The target is an archaeal thioredoxin-like fold domain-containing protein, or possibly one domain of it.

Target sequence: MPPTEIKLVKELGYERIECTCGMAVLSKDPTPEITATVKKIAVEEGAKFSIIDTSVHPEVIKKYNIRELPAVIIGKNTYSIDENILRSAIRKEKA

Starting antibody Fv, numbered sequentially along each chain: VH: EVQLVESGGGLVQPGGSLRLSCAASGFTIKYQSMHWVRQAPGQGLEWVAYISLSRGSTSYADSVKGRFTISADTSKNTAYLQMNSLRAEDTAVYYCARAVIISDPDSPEEPLSYWGQGTLVTVSS VL: DIQMTQSPSSLSASVGDRVTITCRASQSIGDNLAWYQQKPGKAPKLLIYSADTLNSGVPSRFSGSRSGTDFTLTISSLQPEDFATYYCQQFDDSSPGLTFGQGTKVEIK

The predicted pose of the binder on its target:
């Protein structure tokens, strides 16, 4: 059985860093507490976790009809952040 | 732990004003849709208004439009309901609630996953 | 506008009974319906969303189903803590706001 995947969709920020090599641009998570919460839920429910950065993949918003960010993709649906709803949605998807 | 605590209810004369507060803890209201729902004594639930800061939108039931204003202050993590031109039929317990936005390809739904304890507003002469 | 007709308005039942509560929508709303439980003096509690999905922590004796525009909440074996008022709610944005059914009070027989 393929593992259930949940994907946290958010816009990541970027930080410019000066170094001896010039300028570098690094991805920065503006809401790491949300990421930690969703990842914890995924681990506890036995699901794979990944992040989709909408600044890299803006097409995902239209594809999943995402109305608000951050959002979690589980199956064909997206969810705003709610622990009980995410757990029940993951369990339903695994069934 | 998610908690919502309403305050600001009380006794007011018809035509008066009150501001209700909904203090949130355990989450940030900036990323959630917040609703007010009221219940008159012995009656059913009536949706009143919502605010979504991330969508930048508000909406009101027809029965309160023009008289009530929903707002939020992210620095205090608190939603508000300003109630003006109050009438006897506005007498109710007012609940604040946090919705979950669930989207499929066609249409969304917003079940109210967490509720406060409610605050009583009595409008009487 | 979408009208929700919830029935019955009240019922009496004994512990262990199977209880069925119905909401009918005046037009198609897909699976966009939730069920809530409210005990006296308390706020409502979300039981079911998306017509048939149990919220986490809700006992498995509760179930929801849809047939067309008819939605059913079933309690398979009523327990003492289930005596409460139950509400459905629809989410279609074609009319003002989010609409609740009028409620069903489940009382001890």
């Amino acid at each position: 059985m393929p593992p259930t995947e949940i994907k946290l969709v958010k816009e990541l920020g970027y930080e410019r860093i000066e170094c001896t090599c010039g300028m570098a641009v690094l991805s920065k998570d503006p809401t790491p507490e949300i990421t930690a919460t969703v990842k914890k839920i995924a681990v506890e429910e036995g699901a794979k976790f990944s992040i989709i950065d909408t600044s890299v993949h803006p097409e995902v918003i239209k594809k999943y009809n995402i109305r608000e960010l951050p959002a979690v993709i589980i199956g064909k649906n997206t969810y705003s952040i709610d622990e009980n709803i995410l757990r029940s949605a993951i369990r339903k998807e695994k069934a | 732990e998610v908690q919502l605590v309403e305050s600001g209810g009380g006794l007011v004369q018809p035509g008066g004003s009150l501001r209700l507060s909904c203090a949130a803890s355990g989450f940030t209201i900036k990323y959630q849709s917040m609703h007010w729902v009221r219940q008159a004594p012995g009656q059913g639930l009536e949706w009143v208004a919502y605010i979504s800061l991330s969508r930048g939108s508000t909406s009101y039931a027809d029965s309160v439009k023009g008289r009530f204003t929903i707002s939020a202050d992210t620095s205090k993590n608190t939603a508000y309901l300003q109630m003006n031109s109050l009438r006897a039929e506005d007498t109710a317990v007012y609940y604040c609630a946090r919705a979950v936005i669930i989207s499929d390809p066609d249409s969304p739904e917003e079940p109210l996953s967490y509720w406060g304890q409610g605050t009583l507003v009595t409008v009487s002469s | 506008d979408i009208q929700m007709t919830q029935s019955p308005s009240s019922l009496s039942a004994s512990v262990g009974d199977r209880v069925t509560i119905t909401c009918r929508a005046s037009q198609s709303i897909g699976d966009n319906l939730a069920w809530y439980q409210q005990k006296p003096g308390k706020a409502p509690k979300l039981l079911i969303y998306s017509a048939d999905t149990l919220n986490s922590g809700v006992p498995s004796r509760f179930s929801g189903s849809r047939s067309g525009t008819d939605f059913t909440l079933t309690i398979s074996s009523l327990q003492p803590e289930d005596f409460a008022t139950y509400y459905c709610q629809q989410f279609d944005d074609s009319s003002p706001g989010l609409t609740f059914g009028q409620g069903t009070k489940v009382e001890i027989k």

All structures and binding effects described here are computational predictions, not measurements.

## Mutant 1: heavy-chain R98D

In the starting design, the initial reference, heavy-chain Arg98 of CDR-H3 formed a salt bridge with target Asp82. Replacing it with aspartate was expected to reduce affinity sharply. No reliable binding pose emerged, probably because the charge reversal turned attraction into repulsion.

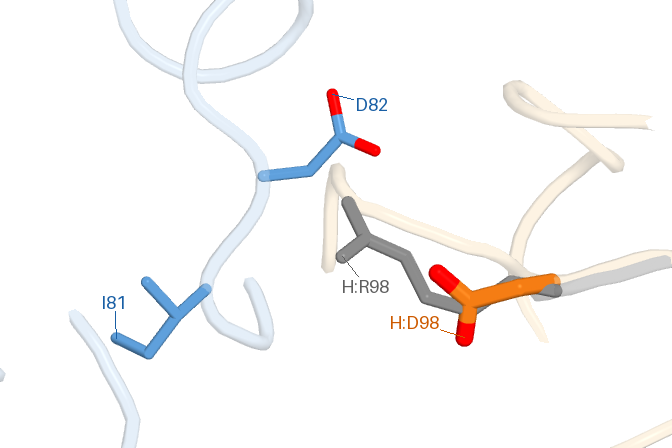
Heavy-chain R98D overlaid on the reference pose beside target Ile81 and Asp82, with the old side chain gray, the new one orange and the target blue. Throughout, dashed lines are the polar contacts of just the one model drawn; the text goes by what most predictions agree on, which may be fewer bonds.

## Mutant 2: heavy-chain S103R

Heavy-chain Ser103 hydrogen-bonded to the backbone of target Asn65 and paired backbone to backbone with target Thr78. With arginine here, a large loss of affinity was expected. The Thr78 pairing survived, but the Asn65 bond disappeared and the new side chain lay against target Arg67, where like charges probably repelled.

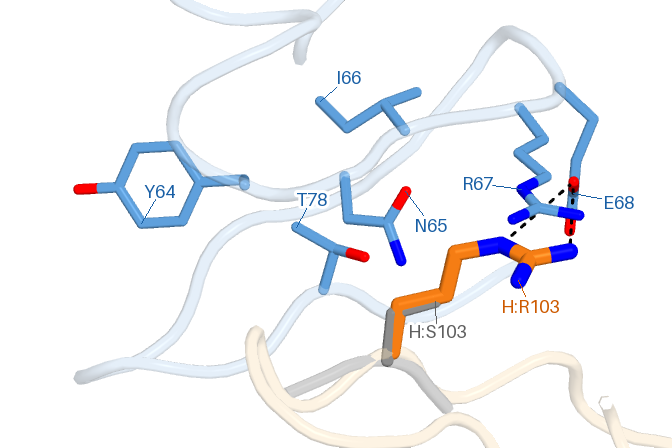
Heavy-chain S103R with target Asn65, Arg67, Thr78 and their neighbors.

## Mutant 3: light-chain N55L

Light-chain Asn55 in CDR-L2 only grazed target Asn84, Ile85 and Ser88. Leucine was expected to leave affinity about the same. It packed against Asn84 and Ile85, and heavy-chain Ser54 gained packing with target Glu68, but these additions apparently counted for little.

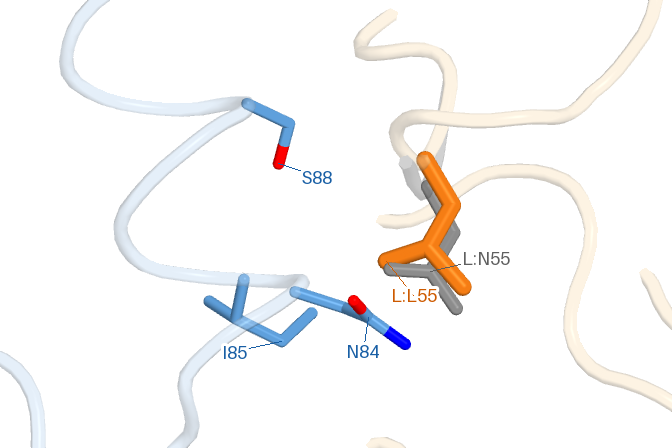
Light-chain N55L with target Asn84, Ile85 and Ser88.

## Mutant 4: light-chain Y49P

Tyr49, a light-chain framework residue, rested on target Ile85 and hydrogen-bonded to its backbone and to target Ser88. Its replacement by proline was expected to reduce affinity greatly. The complex could not be modelled with confidence. Proline lacks both the aromatic ring and the hydroxyl, and may also have distorted the framework.

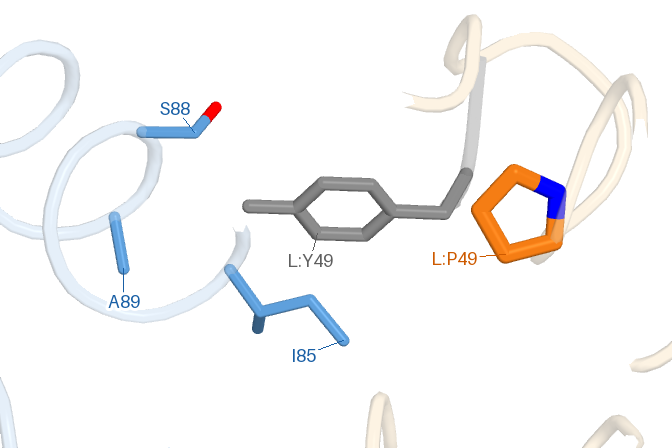
Light-chain Y49P with target Ile85, Ser88 and Ala89.

## Mutant 5: heavy-chain D106Q

Heavy-chain Asp106 in CDR-H3 had no consistent contact with the target. Expected affinity fell steeply when it became glutamine. The new residue made no lasting contact either, so the interface offered no explanation, although aspartate may have helped shape the loop.

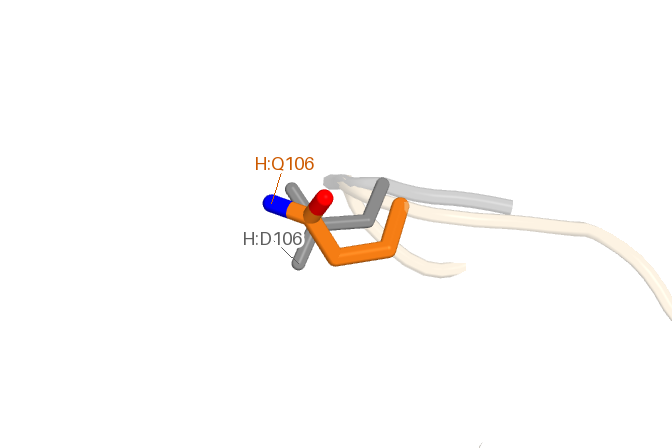
Heavy-chain D106Q, with no target residue close enough to be drawn.

## Mutant 6: heavy-chain S113G

Heavy-chain Ser113 hydrogen-bonded to target Asp82, the partner of heavy-chain Arg98. Glycine was expected to reduce affinity severely, and the mutant had no dependable pose. Removing the hydroxyl probably cost the bond, while added flexibility may have loosened the base of CDR-H3.

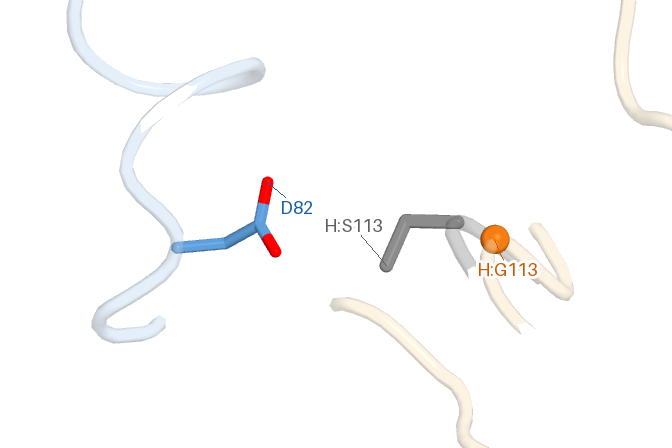
Heavy-chain S113G with target Asp82.

## Mutant 7: heavy-chain D104N

Heavy-chain Asp104 lay in marginal contact with target Asn65, Lys76 and Asn77. Asparagine was expected to enhance affinity, and this mutant became the reference. Asn104 hydrogen-bonded to Asn77 and, through its backbone, to Asn65. An amide can donate as well as accept hydrogen bonds, which probably suited this polar patch better than a carboxylate of similar size.

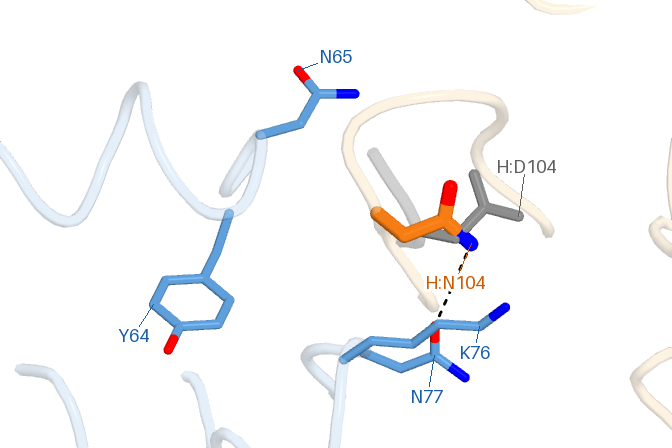
Heavy-chain D104N with target Tyr64, Asn65, Lys76 and Asn77.

## Mutant 8: heavy-chain I102V

Heavy-chain Ile102 packed against Tyr79 on a target strand. Shortening it to valine was expected to reduce affinity. Valine still met Tyr79, but hydrogen bonds vanished between heavy-chain Asn104 and target Asn77, and between light-chain Tyr49 and the backbone of target Ala89. A less exact fit may have shifted the surrounding interface.

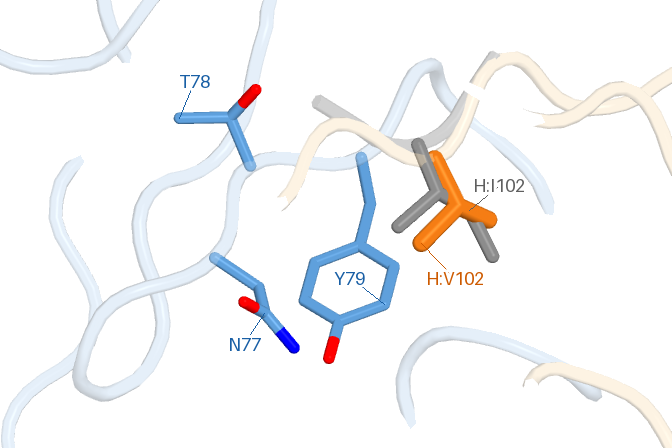
Heavy-chain I102V with target Asn77, Thr78 and Tyr79.

## Mutant 9: heavy-chain N104F

Phenylalanine next replaced heavy-chain Asn104, which bonded to target Asn65 and Asn77. The expected result was a large drop in affinity. The backbone bond to Asn65 remained, and the ring packed against target Lys76 and Asn77, but the hydrogen bond to Asn77 was gone. Nonpolar bulk seemed a poor substitute for a small amide.

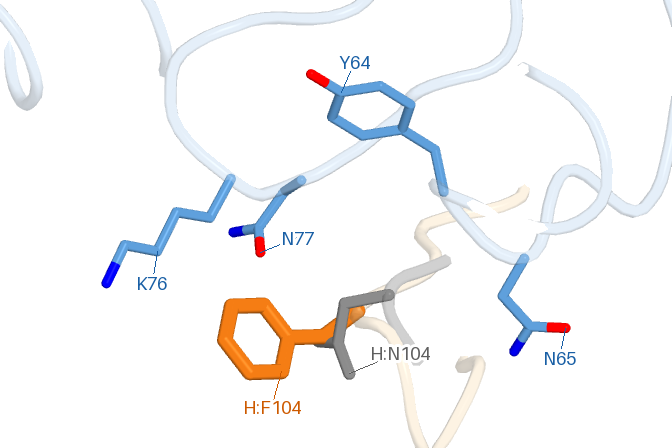
Heavy-chain N104F with target Tyr64, Asn65, Lys76 and Asn77.

## Mutant 10: light-chain T53I

Light-chain Thr53 both packed against and hydrogen-bonded to Lys92 on a target helix. Lower affinity was expected with isoleucine. It touched target Ser88 and Lys92 but could not hydrogen-bond to the lysine, and heavy-chain Asn104 lost its bond to target Asn77. The hydroxyl was probably worth more than the extra packing.

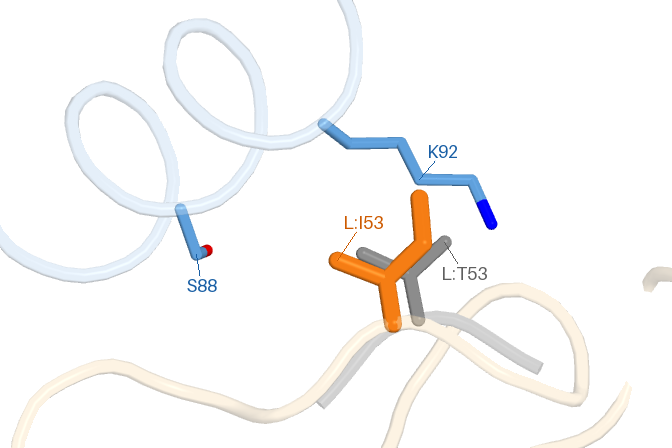
Light-chain T53I with target Ser88 and Lys92.

## Mutant 11: light-chain L54Y

Light-chain Leu54 just brushed target Ser88. The tyrosine replacement was expected to reduce affinity. Its backbone hydrogen-bonded to Ser88, but the ring found no target partner, and the bond from heavy-chain Asn104 to target Asn77 disappeared. How the replacement affected that distant contact was unclear.

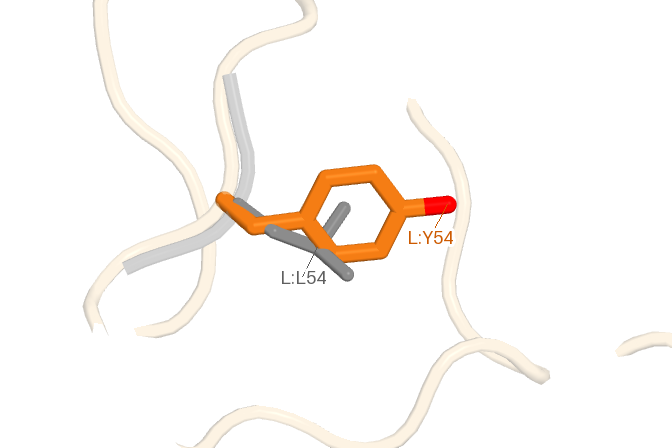
Light-chain L54Y, with no target residue near enough to be shown.

## Mutant 12: heavy-chain S103T

In the current reference, heavy-chain Ser103 paired its backbone with that of target Thr78. Threonine brought no appreciable change in expected affinity. It kept the pairing and added hydrogen bonds to Thr78 and the backbone of target Tyr64, while heavy-chain Asn104 lost its bonds to target Asn65 and Asn77. The gains and losses may have cancelled, and the reference stayed as it was.

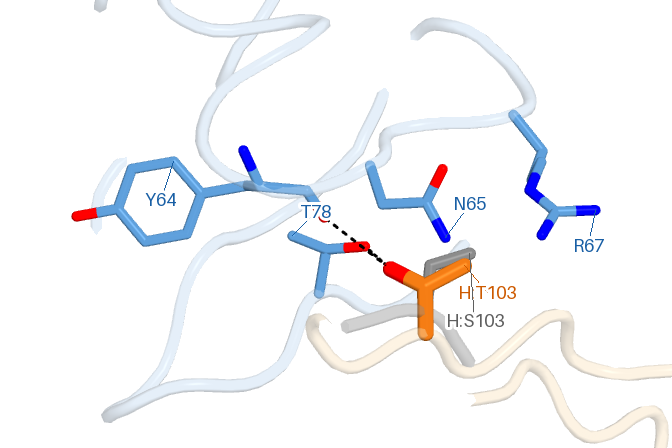
Heavy-chain S103T with target Tyr64, Asn65, Arg67 and Thr78.

## Mutant 13: light-chain Y49M

Light-chain Tyr49 packed on target Ile85 and hydrogen-bonded to target Ser88 and the backbones of Ile85 and Ala89. Methionine was expected to reduce affinity substantially. It preserved the packing but none of those bonds, and heavy-chain Asn104 also lost its bond to target Asn77. Together with the proline mutant, this suggested that the helix needed tyrosine's combination of ring and hydroxyl.

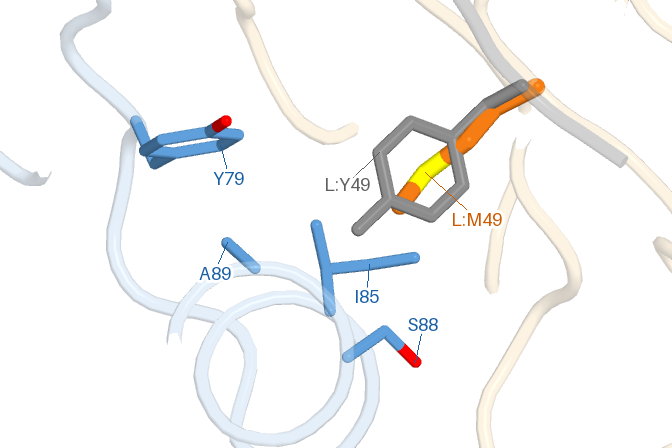
Light-chain Y49M with target Tyr79, Ile85, Ser88 and Ala89.

## Mutant 14: heavy-chain I102L

Heavy-chain Ile102, which lay against target Tyr79, was changed to its isomer leucine. Affinity was expected to fall markedly. No trustworthy pose was obtained. Since valine had been less damaging, branching at the beta carbon may have mattered most, perhaps by favoring an extended backbone, with isoleucine's extra length completing the fit.

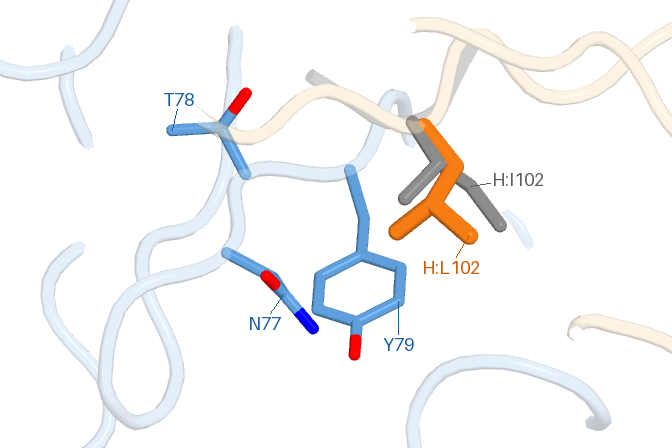
Heavy-chain I102L with target Asn77, Thr78 and Tyr79.

## Mutant 15: heavy-chain Q32H

Heavy-chain Gln32 in CDR-H1 hydrogen-bonded to the backbone of target Ile81. With histidine, expected affinity was essentially unchanged. The ring packed against Ile81 in place of the bond, apparently an even trade, and the replacement was not kept.

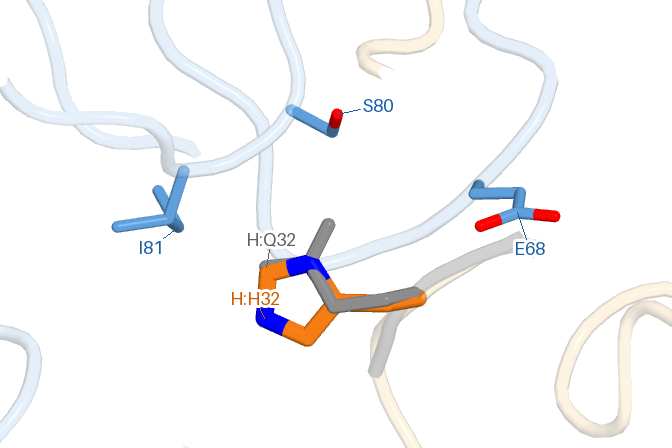
Heavy-chain Q32H with target Glu68, Ser80 and Ile81.

## Mutant 16: heavy-chain P108V

Heavy-chain Pro108 in CDR-H3 rested against target Arg67. Valine was expected to enhance affinity, so it joined Asn104 in a new reference. It maintained the Arg67 packing, while heavy-chain Ser103 gained a hydrogen bond to target Thr78. Releasing proline's backbone constraint may have let the loop settle more closely against the target.

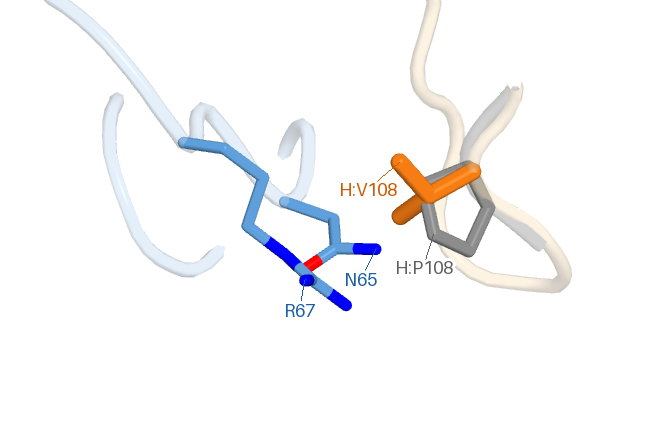
Heavy-chain P108V with target Asn65 and Arg67.

## Mutant 17: light-chain N55L

Leucine again replaced light-chain Asn55, which still only skimmed target Asn84, Ile85 and Ser88. Expected affinity stayed level with the reference. Leucine packed on Asn84 and Ile85, and the backbones of light-chain Leu54 and Ser56 gained hydrogen bonds to Ser88. However, light-chain Tyr49 lost its bond to Ser88 and Ser56 its packing on Asn84, suggesting rearrangement without net benefit.

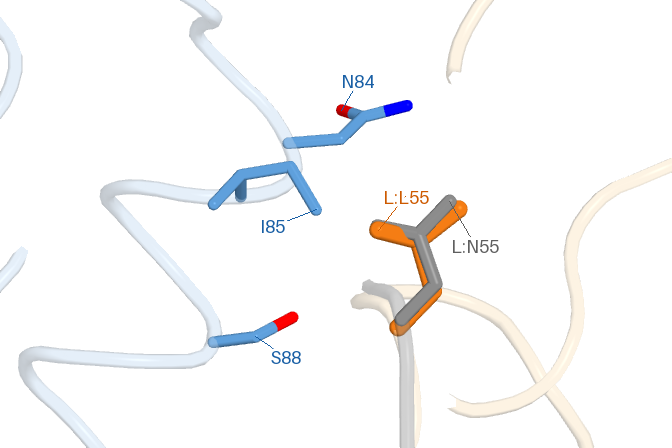
Light-chain N55L in the newer reference, with target Asn84, Ile85 and Ser88.

## The resulting design

The best design carried heavy-chain D104N and P108V. It had a confidently modelled interface and was expected to have far higher affinity than the starting antibody.

Final sequence: VH: EVQLVESGGGLVQPGGSLRLSCAASGFTIKYQSMHWVRQAPGQGLEWVAYISLSRGSTSYADSVKGRFTISADTSKNTAYLQMNSLRAEDTAVYYCARAVIISNPDSVEEPLSYWGQGTLVTVSS VL: DIQMTQSPSSLSASVGDRVTITCRASQSIGDNLAWYQQKPGKAPKLLIYSADTLNSGVPSRFSGSRSGTDFTLTISSLQPEDFATYYCQQFDDSSPGLTFGQGTKVEIK

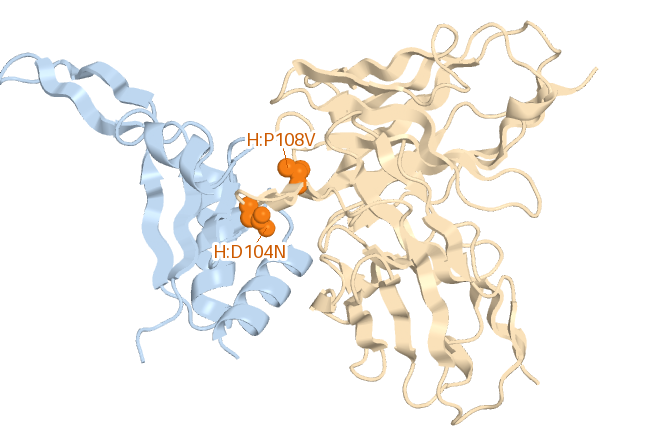
The whole final complex, with the target pale blue, the binder pale orange and the side chains that differ from the start as orange spheres.

## What the predictions favored

CDR-H3 carried much of the interface, with the backbones of heavy-chain Ile101 and Ser103 pairing with target Ser80 and Thr78. Along this heavy-chain loop, the predictions favored isoleucine at 102 against target Tyr79, a small hydroxyl residue at 103, asparagine at 104 beside target Asn77, and valine at 108 against target Arg67. Target Asp82 called for a positive charge and a hydroxyl, supplied by heavy-chain Arg98 and Ser113.

On the light chain, the predictions favored Tyr49 against the target helix bearing Ile85 and Ser88, and the polar Thr53 beside target Lys92. Other modelled contacts went untested, including heavy-chain Tyr31 on target Thr31, Ile34 and Pro70, heavy-chain Ser52, Ser54 and Arg55 around target Glu68, and salt bridges from light-chain Asp52 and Asp93 to target Lys92 and Arg67, respectively.

Heavy-chain position 32 and light-chain position 55 tolerated the replacements tried, without predicted gain. The predictions argued against placing like charges near target Asp82 or Arg67, trading the hydrogen bonds of heavy-chain Asn104 or light-chain Tyr49 and Thr53 for nonpolar packing, and assuming that residues with little or no target contact, such as heavy-chain Asp106 and light-chain Leu54, were free to change.